Engineer: The target is the CRISPR-associated endonuclease Cas2 from Selenomonas, or possibly one domain of it: MKFLIGYDIAGNRARSRVAKYLEGKAYRIQYSVFLFDGTEREAQEIRAALLALTEAEEGRALFMAPMCEACSARIWKVGKMKEEAEVFIVA

The starting binder is an antibody Fv: VH: QVQLVQSGAEVKKPGASVKVSCKASGYDFLDYVMHWVRQAPGQRPEWMGWIIPIVGRTKYSQKFQDRVNLTRDTSASTVFMELINLRFEDTAIYYCIRGYHGYPWGQGTLVTVSS VL: EIVLTQSPLSLPVTLGQPASISCRSSQDLDDDDGDSNLNWFQQRPGQSPRRLIYKASNRDSGVPDRFSGSGSGTDFTLRISRVEAEDIGVYYCMQIEDLIYTFGQGTRLEIK

A model of the two together, with the target as the first chain:
């Protein structure tokens, strides 16, 4: 199952830790948006990690949206990530 | 309104165990870490550990890791703290605390260890 | 491991007079965003602690404006401009790092 993950985190340390964590588990679509392919249990583990990594932030905005296979195949995007794309996969 | 309501005071003998409950209401229980601290008479609060309710993952202070167990019941929005092999120095008020800035605190549960 | 050291540990004051409490951290608490990650809590007799100040200088909702926080780096101060009877209690500085809470020793505020 695919999950669209995004965040808005003002603190640089927390934002870098979140990005590094998600880079190890998911495809980066934009600087703060990732696509994860896995189980519901694995998605719950990601939610737990994001909560832990942002605990000290005064403000945090986090989302995760499950996507059916047909919906994920219809994701529209244009361009590469602005800085040295590490992984770029058409979904 | 956000509330953490803890179970009542307990009196225990050395070597026994205690299990304190903390029922959350007024917010999304799965979206916050839950911490536990204790405060012995006249002393500062001492961090014991945390639990992440959505997955049940825990981390414990090195001082308590042999004796503390945190669990949760997601259907009841409740966290439990169990402390085993109680000693006289375990006499304290035990608090649950919602994560994300360390508030609110539960009302506290006095655990008294006496022979 | 971060250690927070408060002074004084006991603070007798006269009603209506100012009070000042210091907290020193063993490590720099400033972040890259210019904030200092130091909190102040008040514990009234027989009650659980409540947060007064976050990020060194920001009052929490419902906290009277006679309370103010200042400082950065390793040195922080809580001030009460005019002490009132309801201010009696113990004051703790506190910080959070990697989900671990660290508290100062506490400062007991009492009326002379």
């Amino acid at each position: 199952m695919k999950f669209l993950i995004g965040y808005d985190i003002a603190g640089n340390r927390a934002r870098s830790r979140v990005a590094k964590y998600l880079e190890g588990k998911a495809y980066r679509i934009q600087y703060s948006v990732f696509l994860f392919d896995g189980t519901e249990r694995e998605a719950q583990e990601i939610r737990a990690a994001l909560l832990a990594l942002t605990e000290a932030e005064e403000g945090r905005a986090l989302f995760m949206a499950p996507m059916c296979e047909a919906c994920s195949a219809r994701i529209w995007k244009v361009g590469k990530m602005k800085e040295e794309a590490e992984v770029f996969i058409v979904a | 309104q956000v509330q953490l309501v803890q179970s009542g005071a307990e009196v225990k003998k050395p070597g026994a165990s205690v299990k304190v409950s903390c029922k959350a209401s007024g917010y999304d229980f799965l979206d916050y870490v839950m911490h536990w601290v204790r405060q012995a008479p006249g002393q500062r609060p001492e961090w014991m550990g945390w639990i992440i309710p959505i997955v049940g993952r825990t981390k414990y202070s090195q001082k308590f890791q042999d004796r503390v167990n945190l669990t949760r019941d997601t259907s009841a929005s409740t966290v439990f703290m169990e402390l085993i092999n109680l000693r006289f120095e375990d006499t304290a008020i035990y608090y649950c605390i919602r994560g994300y800035h360390g508030y609110p605190w539960g009302q506290g549960t006095l655990v008294t260890v006496s022979s | 491991e971060i250690v927070l050291t408060q002074s004084p540990l006991s603070l007798p004051v006269t009603l209506g007079q100012p009070a000042s409490i210091s907290c020193r951290s063993s490590q720099d608490l400033d972040d890259d965003d210019g904030d200092s990650n130091l909190n102040w809590f008040q514990q009234r007799p027989g009650q659980s602690p409540r947060r007064l100040i976050y990020k060194a200088s920001n009052r929490d909702s419902g906290v009277p404006d006679r309370f103010s926080g200042s400082g950065s780096g390793t040195d922080f101060t809580l001030r009460i401009s005019r002490v009132e009877a309801e201010d009696i209690g113990v004051y703790y500085c506190m910080q959070i790092e990697d989900l671990i809470y660290t508290f100062g020793q506490g400062t007991r505020l009492e009326i002379k």

Where does it sit?

Analyst: On target helices around R13, R17 and Q44 to T54, and an acidic loop from E55 to R60. Binder residues are marked HC or LC for heavy or light chain, numbered sequentially along each. All structures and binding outcomes here are predictions, with no experimental affinity data behind them.

Engineer: Each round builds on the parent, the best design so far. Does HC R57V disrupt association with the target?

Analyst: Yes, predicted association is severely disrupted. This CDR-H2 arginine forms a salt bridge with target E45, and the variant has no reliable pose. Valine is short and neutral, so the lost charge pair is a likely cause.

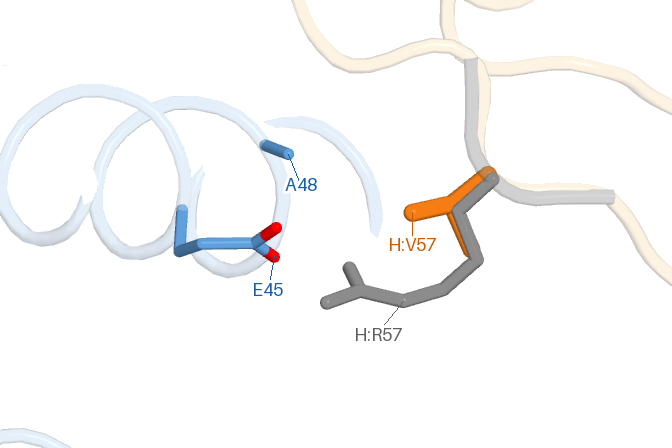
HC R57V overlaid on the parent's pose, with the old side chain gray, the new orange, and target E45 and A48 blue. Dashes in these pictures mark polar contacts in a single prediction; only those that persist from model to model count as bonds in the text.

Engineer: Does HC V55Q outperform the parent?

Analyst: No, it is predicted to underperform badly. The CDR-H2 valine rests against target Q44, E45 and A48, while the variant cannot be placed confidently. A longer, polar side chain may fit poorly against this helix.

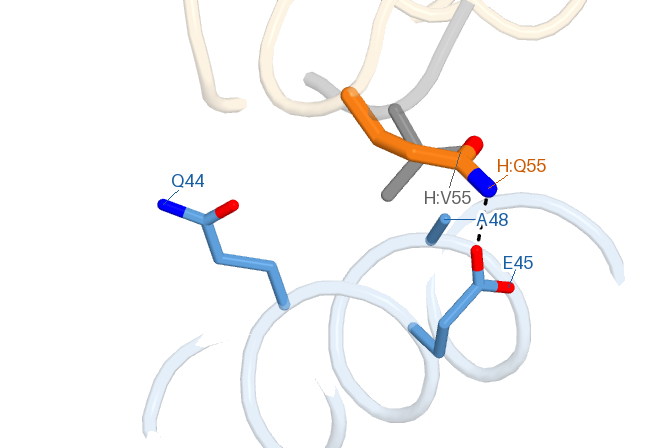
HC V55Q beside target Q44, E45 and A48.

Engineer: What is the expected outcome of HC Y32D?

Analyst: Probably much weaker binding. The CDR-H1 tyrosine only grazes target L51 and R60, which hardly explains why the pose becomes uncertain. Its ring might support the antibody's own loop.

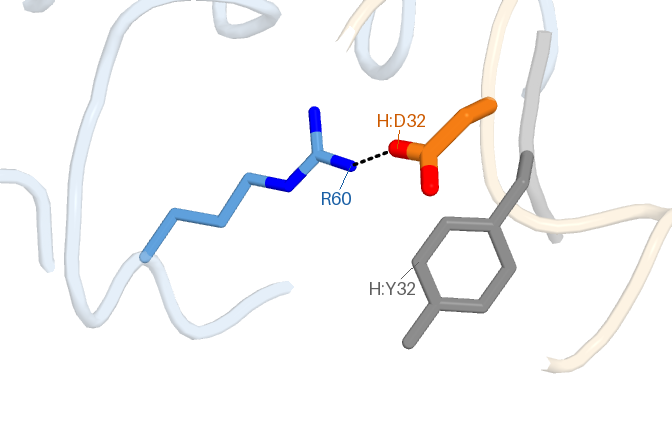
HC Y32D near target R60.

Engineer: Do HC H35Y, HC I52G and LC D33L disrupt association?

Analyst: Yes, heavily, in the prediction. In the parent, HC H35 hydrogen-bonds to target E55, HC I52 lies against A48, and LC D33 touches G11 and bonds to the N12 backbone. No dependable pose emerges, and any of these substitutions could be responsible.

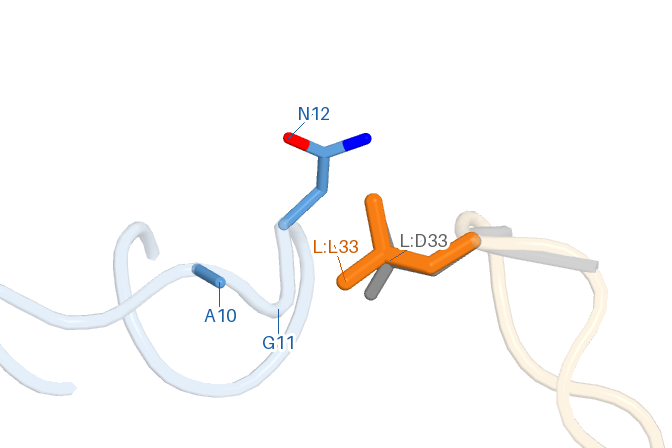
LC D33L overlaid on the parent's pose, with target A10, G11 and N12.

Engineer: Does combining HC D31G, HC Y100S and LC D98N beat the parent?

Analyst: No, predicted binding falls far short. The parent's HC D31 and LC D98 pair with target R47 and R17, while HC Y100 in CDR-H3 lies along the acidic loop, bonding to its backbone. Removing both charges and the ring plausibly explains the unsettled pose, though their effects cannot be separated.

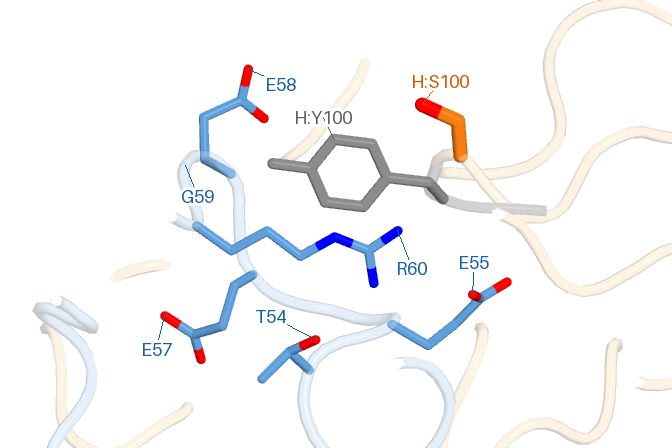
HC Y100S overlaid on the parent's pose, with target E55, E57, E58 and R60.

Engineer: What should we expect from HC I54V, HC H101G and LC N37S?

Analyst: Probably greatly diminished binding. HC I54 covers target Q44, R47 and A48, HC H101 hydrogen-bonds with E57 and E58, and LC N37 has no stable contact. The variant's placement is uncertain, perhaps because smaller side chains give up packing and hydrogen bonds together.

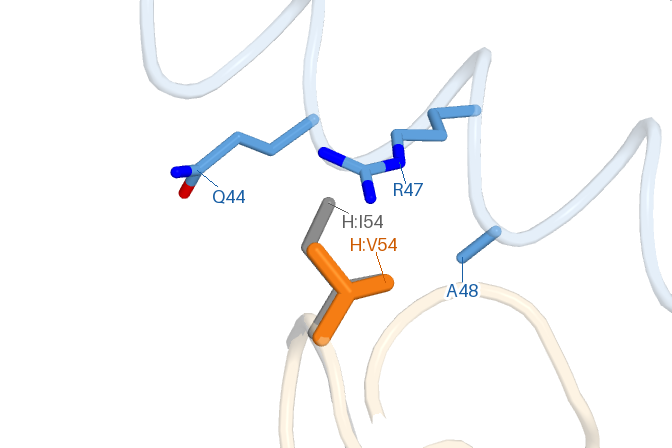
HC I54V beside target Q44, R47 and A48.

Engineer: Is association disrupted by HC Y32D, HC V55H and LC D32Q?

Analyst: Yes, modelled association suffers greatly. Histidine replaces the compact valine on the target helix, LC D32 has no lasting contact to lose, and no clear pose results. HC Y32D is already damaging alone, so the others' roles remain unclear.

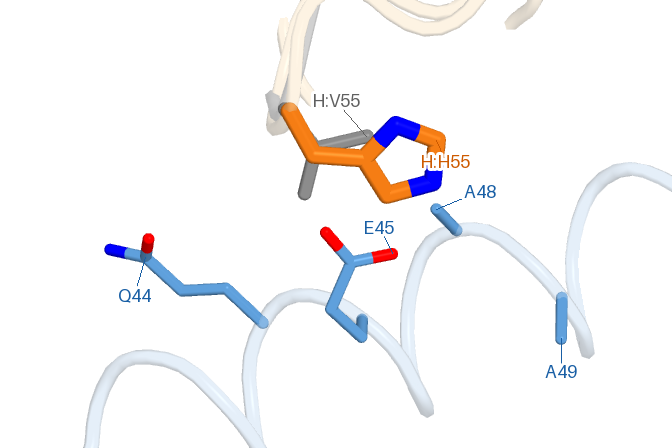
HC V55H overlaid on the parent's pose, with target Q44, E45, A48 and A49.

Engineer: Does the variant with HC V33I, LC N37D and LC L99M outperform the parent?

Analyst: Yes, it is predicted to bind better, and it becomes the parent. HC V33 only brushes target E55, whereas the larger isoleucine packs against A52. LC D37 gains a faint contact with target A56, and LC M99 in CDR-L3 keeps leucine's contacts with A52 and E55. The salt bridge from LC D98 to target R17 is lost. Fuller hydrophobic packing around A52 may outweigh that, but no substitution can be credited alone.

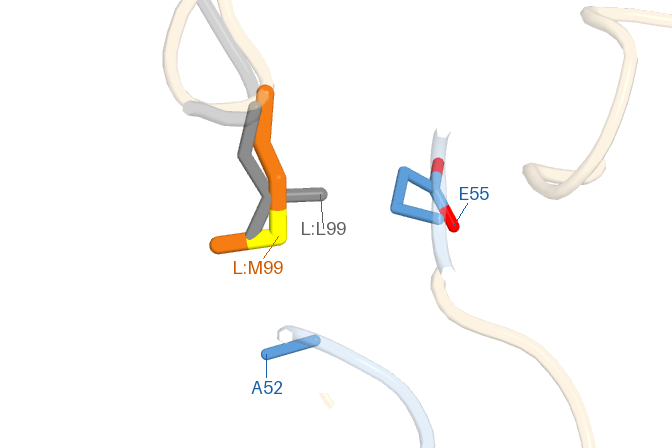
LC L99M beside target A52 and E55.

Engineer: What is expected of HC L30T, HC I54Y and LC D33N?

Analyst: Probably far poorer binding. HC L30 skims target R47 and L51, HC I54 sits on the same helix, and LC D33 hydrogen-bonds to N12. The variant finds no convincing pose. Tyrosine might crowd the helix, although this round does not isolate it.

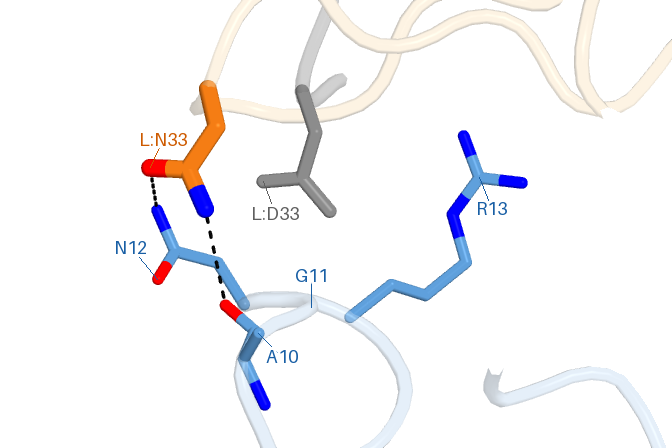
LC D33N near target A10, G11, N12 and R13.

Engineer: Does HC I52Y disrupt association?

Analyst: Yes, the predicted loss is large. The CDR-H2 isoleucine fits against target A48, and with tyrosine the complex is no longer well defined. Alanine allows a close approach, which probably leaves little room for a ring.

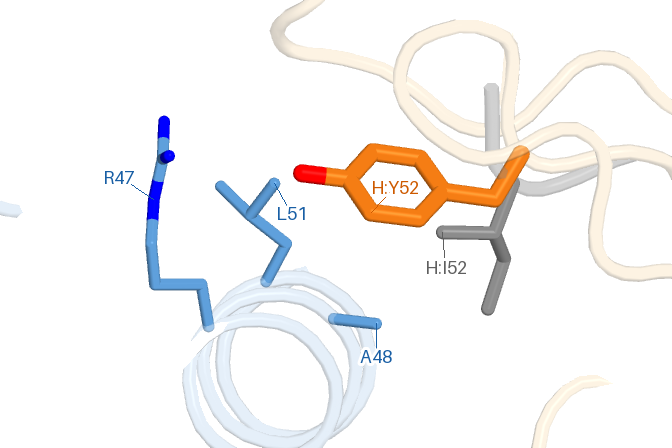
HC I52Y beside target R47, A48 and L51.

Engineer: Do HC I33T, HC I54G and HC H101N together improve on the parent?

Analyst: No, they are predicted to do much worse. The isoleucines cover target A52 and the patch around A48, and the histidine bonds to E57 and E58. With no trustworthy pose, lost hydrophobic packing is only one possible explanation.

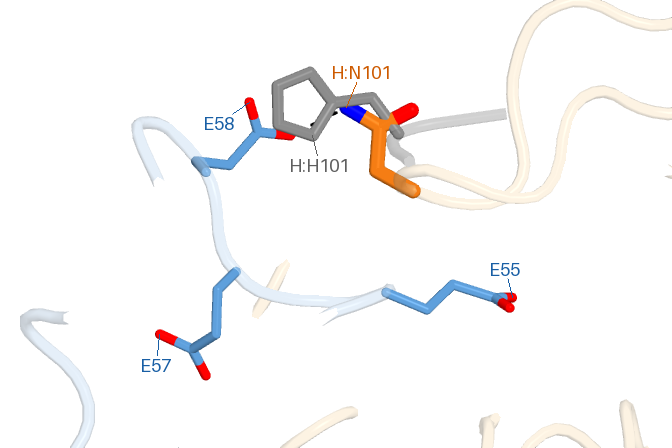
HC H101N near target E55, E57 and E58.

Engineer: What is the expected outcome of HC H101K?

Analyst: Probably much improved binding, and this becomes the parent. Histidine hydrogen-bonds to target E58 and the loop backbone, while lysine only lightly touches E55, E57 and E58. Elsewhere, HC H35 gains packing against target E55 and LC D98 regains its bridge to R17, while HC Y100 loses bonds to the E58 and G59 backbone. Lysine's sparse contacts do not explain the gain. Its positive charge may complement the clustered glutamates without needing a fixed partner.

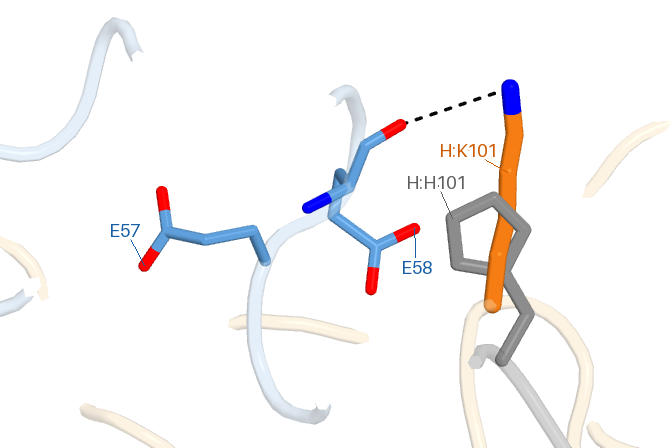
HC H101K near target E57 and E58.

Engineer: Does HC K101N disrupt association?

Analyst: Yes, predicted association drops sharply. Asparagine replaces lysine's loose contacts with a hydrogen bond to target E58, and HC Y100 gains bonds to the loop backbone, though HC H35 loses its packing against E55. This suggests that charge matters more here than added hydrogen bonds.

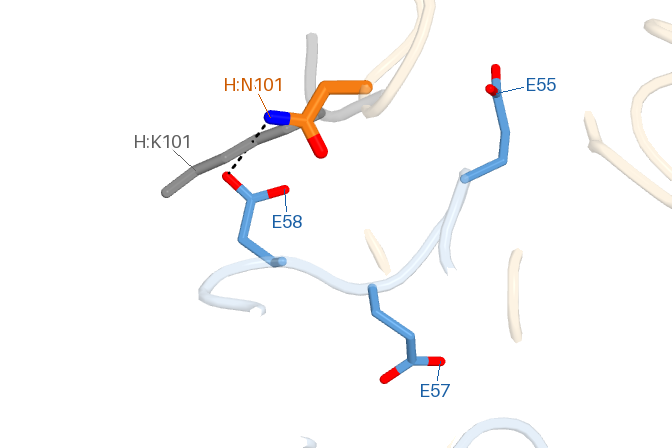
HC K101N near target E55, E57 and E58.

Engineer: Does HC D31E outperform the parent?

Analyst: No, it is predicted to underperform. Both residues make a backbone hydrogen bond with target R60, so the contacts do not explain the decline. With charge unchanged, the extra length may suit CDR-H1 less well.

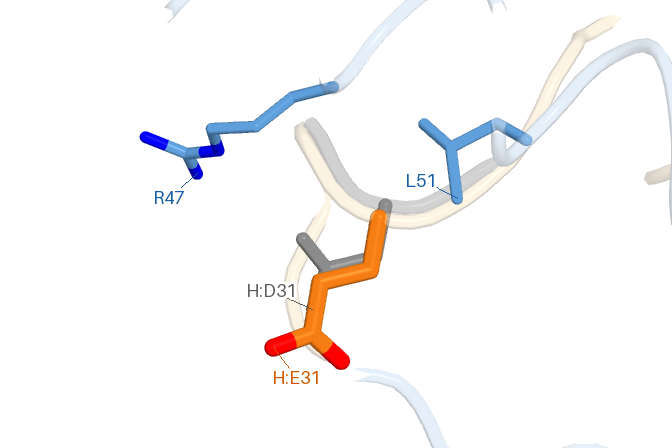
HC D31E beside target R47 and L51.

Engineer: What should HC R57F do to binding?

Analyst: Probably weaken it greatly. The salt bridge to target E45 gives way to ring packing on that residue. HC V55 gains contact with target R41 and LC K55 with E58, while HC H35 loses packing against E55. As with valine earlier, a hydrophobic side chain seems unable to replace the charge pair.

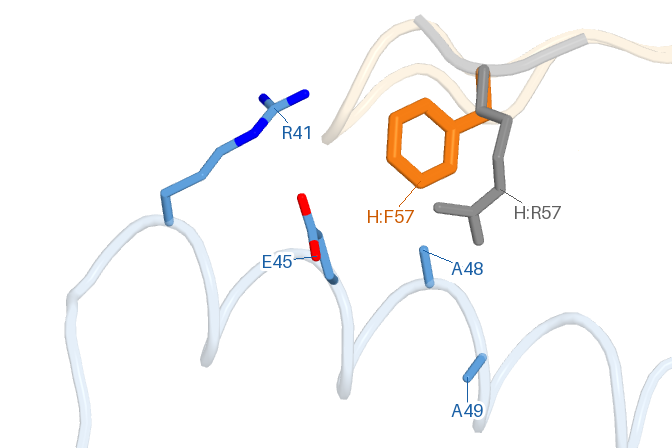
HC R57F beside target R41, E45, A48 and A49.

Engineer: Do HC D31E, HC I54V and HC G99L disrupt association?

Analyst: Yes, severely, according to the prediction. HC G99 sits just within reach of target E55, so leucine may crowd that spot, while valine trims a helix contact and HC D31E is already unfavorable alone. The pose is too uncertain to apportion blame.

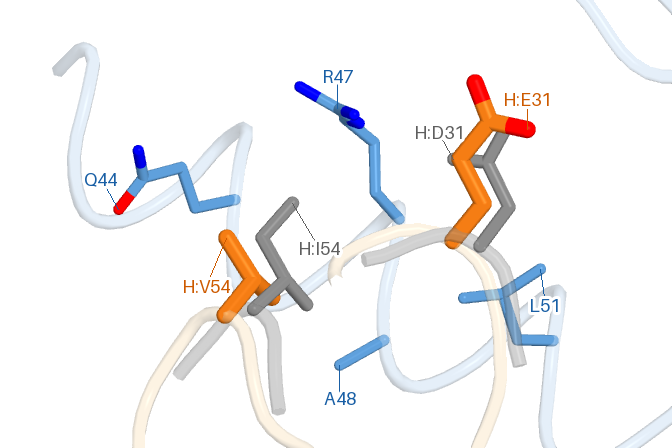
HC I54V and HC D31E overlaid on the parent's pose, with target Q44, R47, A48 and L51.

Engineer: Does combining HC D31E, HC Y100W and LC D37P beat the parent?

Analyst: No, computed binding is far worse. Tryptophan still lies along the target loop, but bonds to the backbone of E57 instead of R60. HC E31 also loses its bond to R60, and LC P37 drops the faint A56 contact, although HC Y103 gains packing against target E55. A looser hold on R60 may contribute, as might proline distorting CDR-L1.

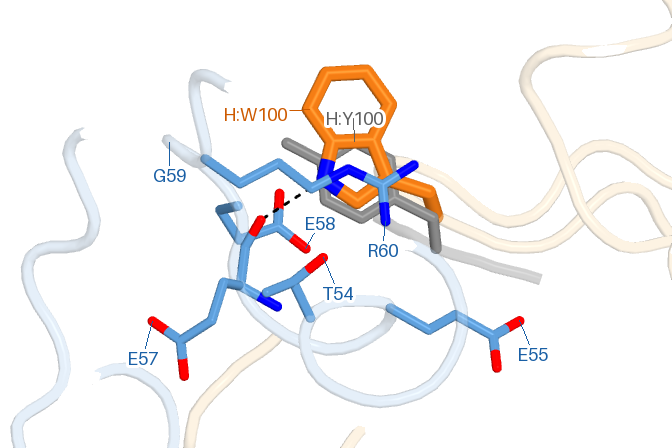
HC Y100W beside target E55, E57, E58 and R60.

Engineer: Which design comes out best?

Analyst: The one carrying HC V33I, HC H101K, LC N37D and LC L99M, predicted to bind far better than the start, with a confidently modelled interface: VH: QVQLVQSGAEVKKPGASVKVSCKASGYDFLDYIMHWVRQAPGQRPEWMGWIIPIVGRTKYSQKFQDRVNLTRDTSASTVFMELINLRFEDTAIYYCIRGYKGYPWGQGTLVTVSS VL: EIVLTQSPLSLPVTLGQPASISCRSSQDLDDDDGDSDLNWFQQRPGQSPRRLIYKASNRDSGVPDRFSGSGSGTDFTLRISRVEAEDIGVYYCMQIEDMIYTFGQGTRLEIK

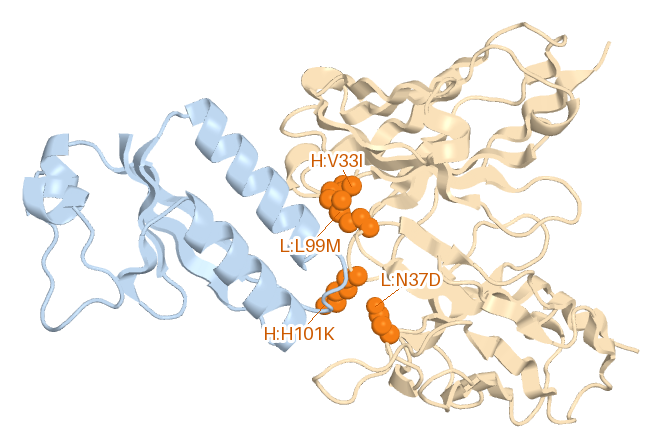
The final complex, with the target pale blue, the binder pale orange and side chains that differ from the start as orange spheres.

Engineer: What does this target want from a binder?

Analyst: The predictions favor aliphatic side chains over target A48 and A52, supplied by HC I33, I52, I54 and V55 and LC M99. Around them they favor complementary charges: HC R57 for target E45, HC K101 and LC R51 at the acidic loop, and LC E97 and D98 for target R13 and R17.

Hydrogen bonds complete the modelled interface. HC H35, HC Y103 and LC Y101 hold target E55, HC D31 and HC Y100 hold R60, and LC D33 holds N12.

The single substitutions argue against neutral residues at HC 57 or 101, a bulky ring at HC 52, a longer polar side chain at HC 55, aspartate at HC 32 and glutamate at HC 31.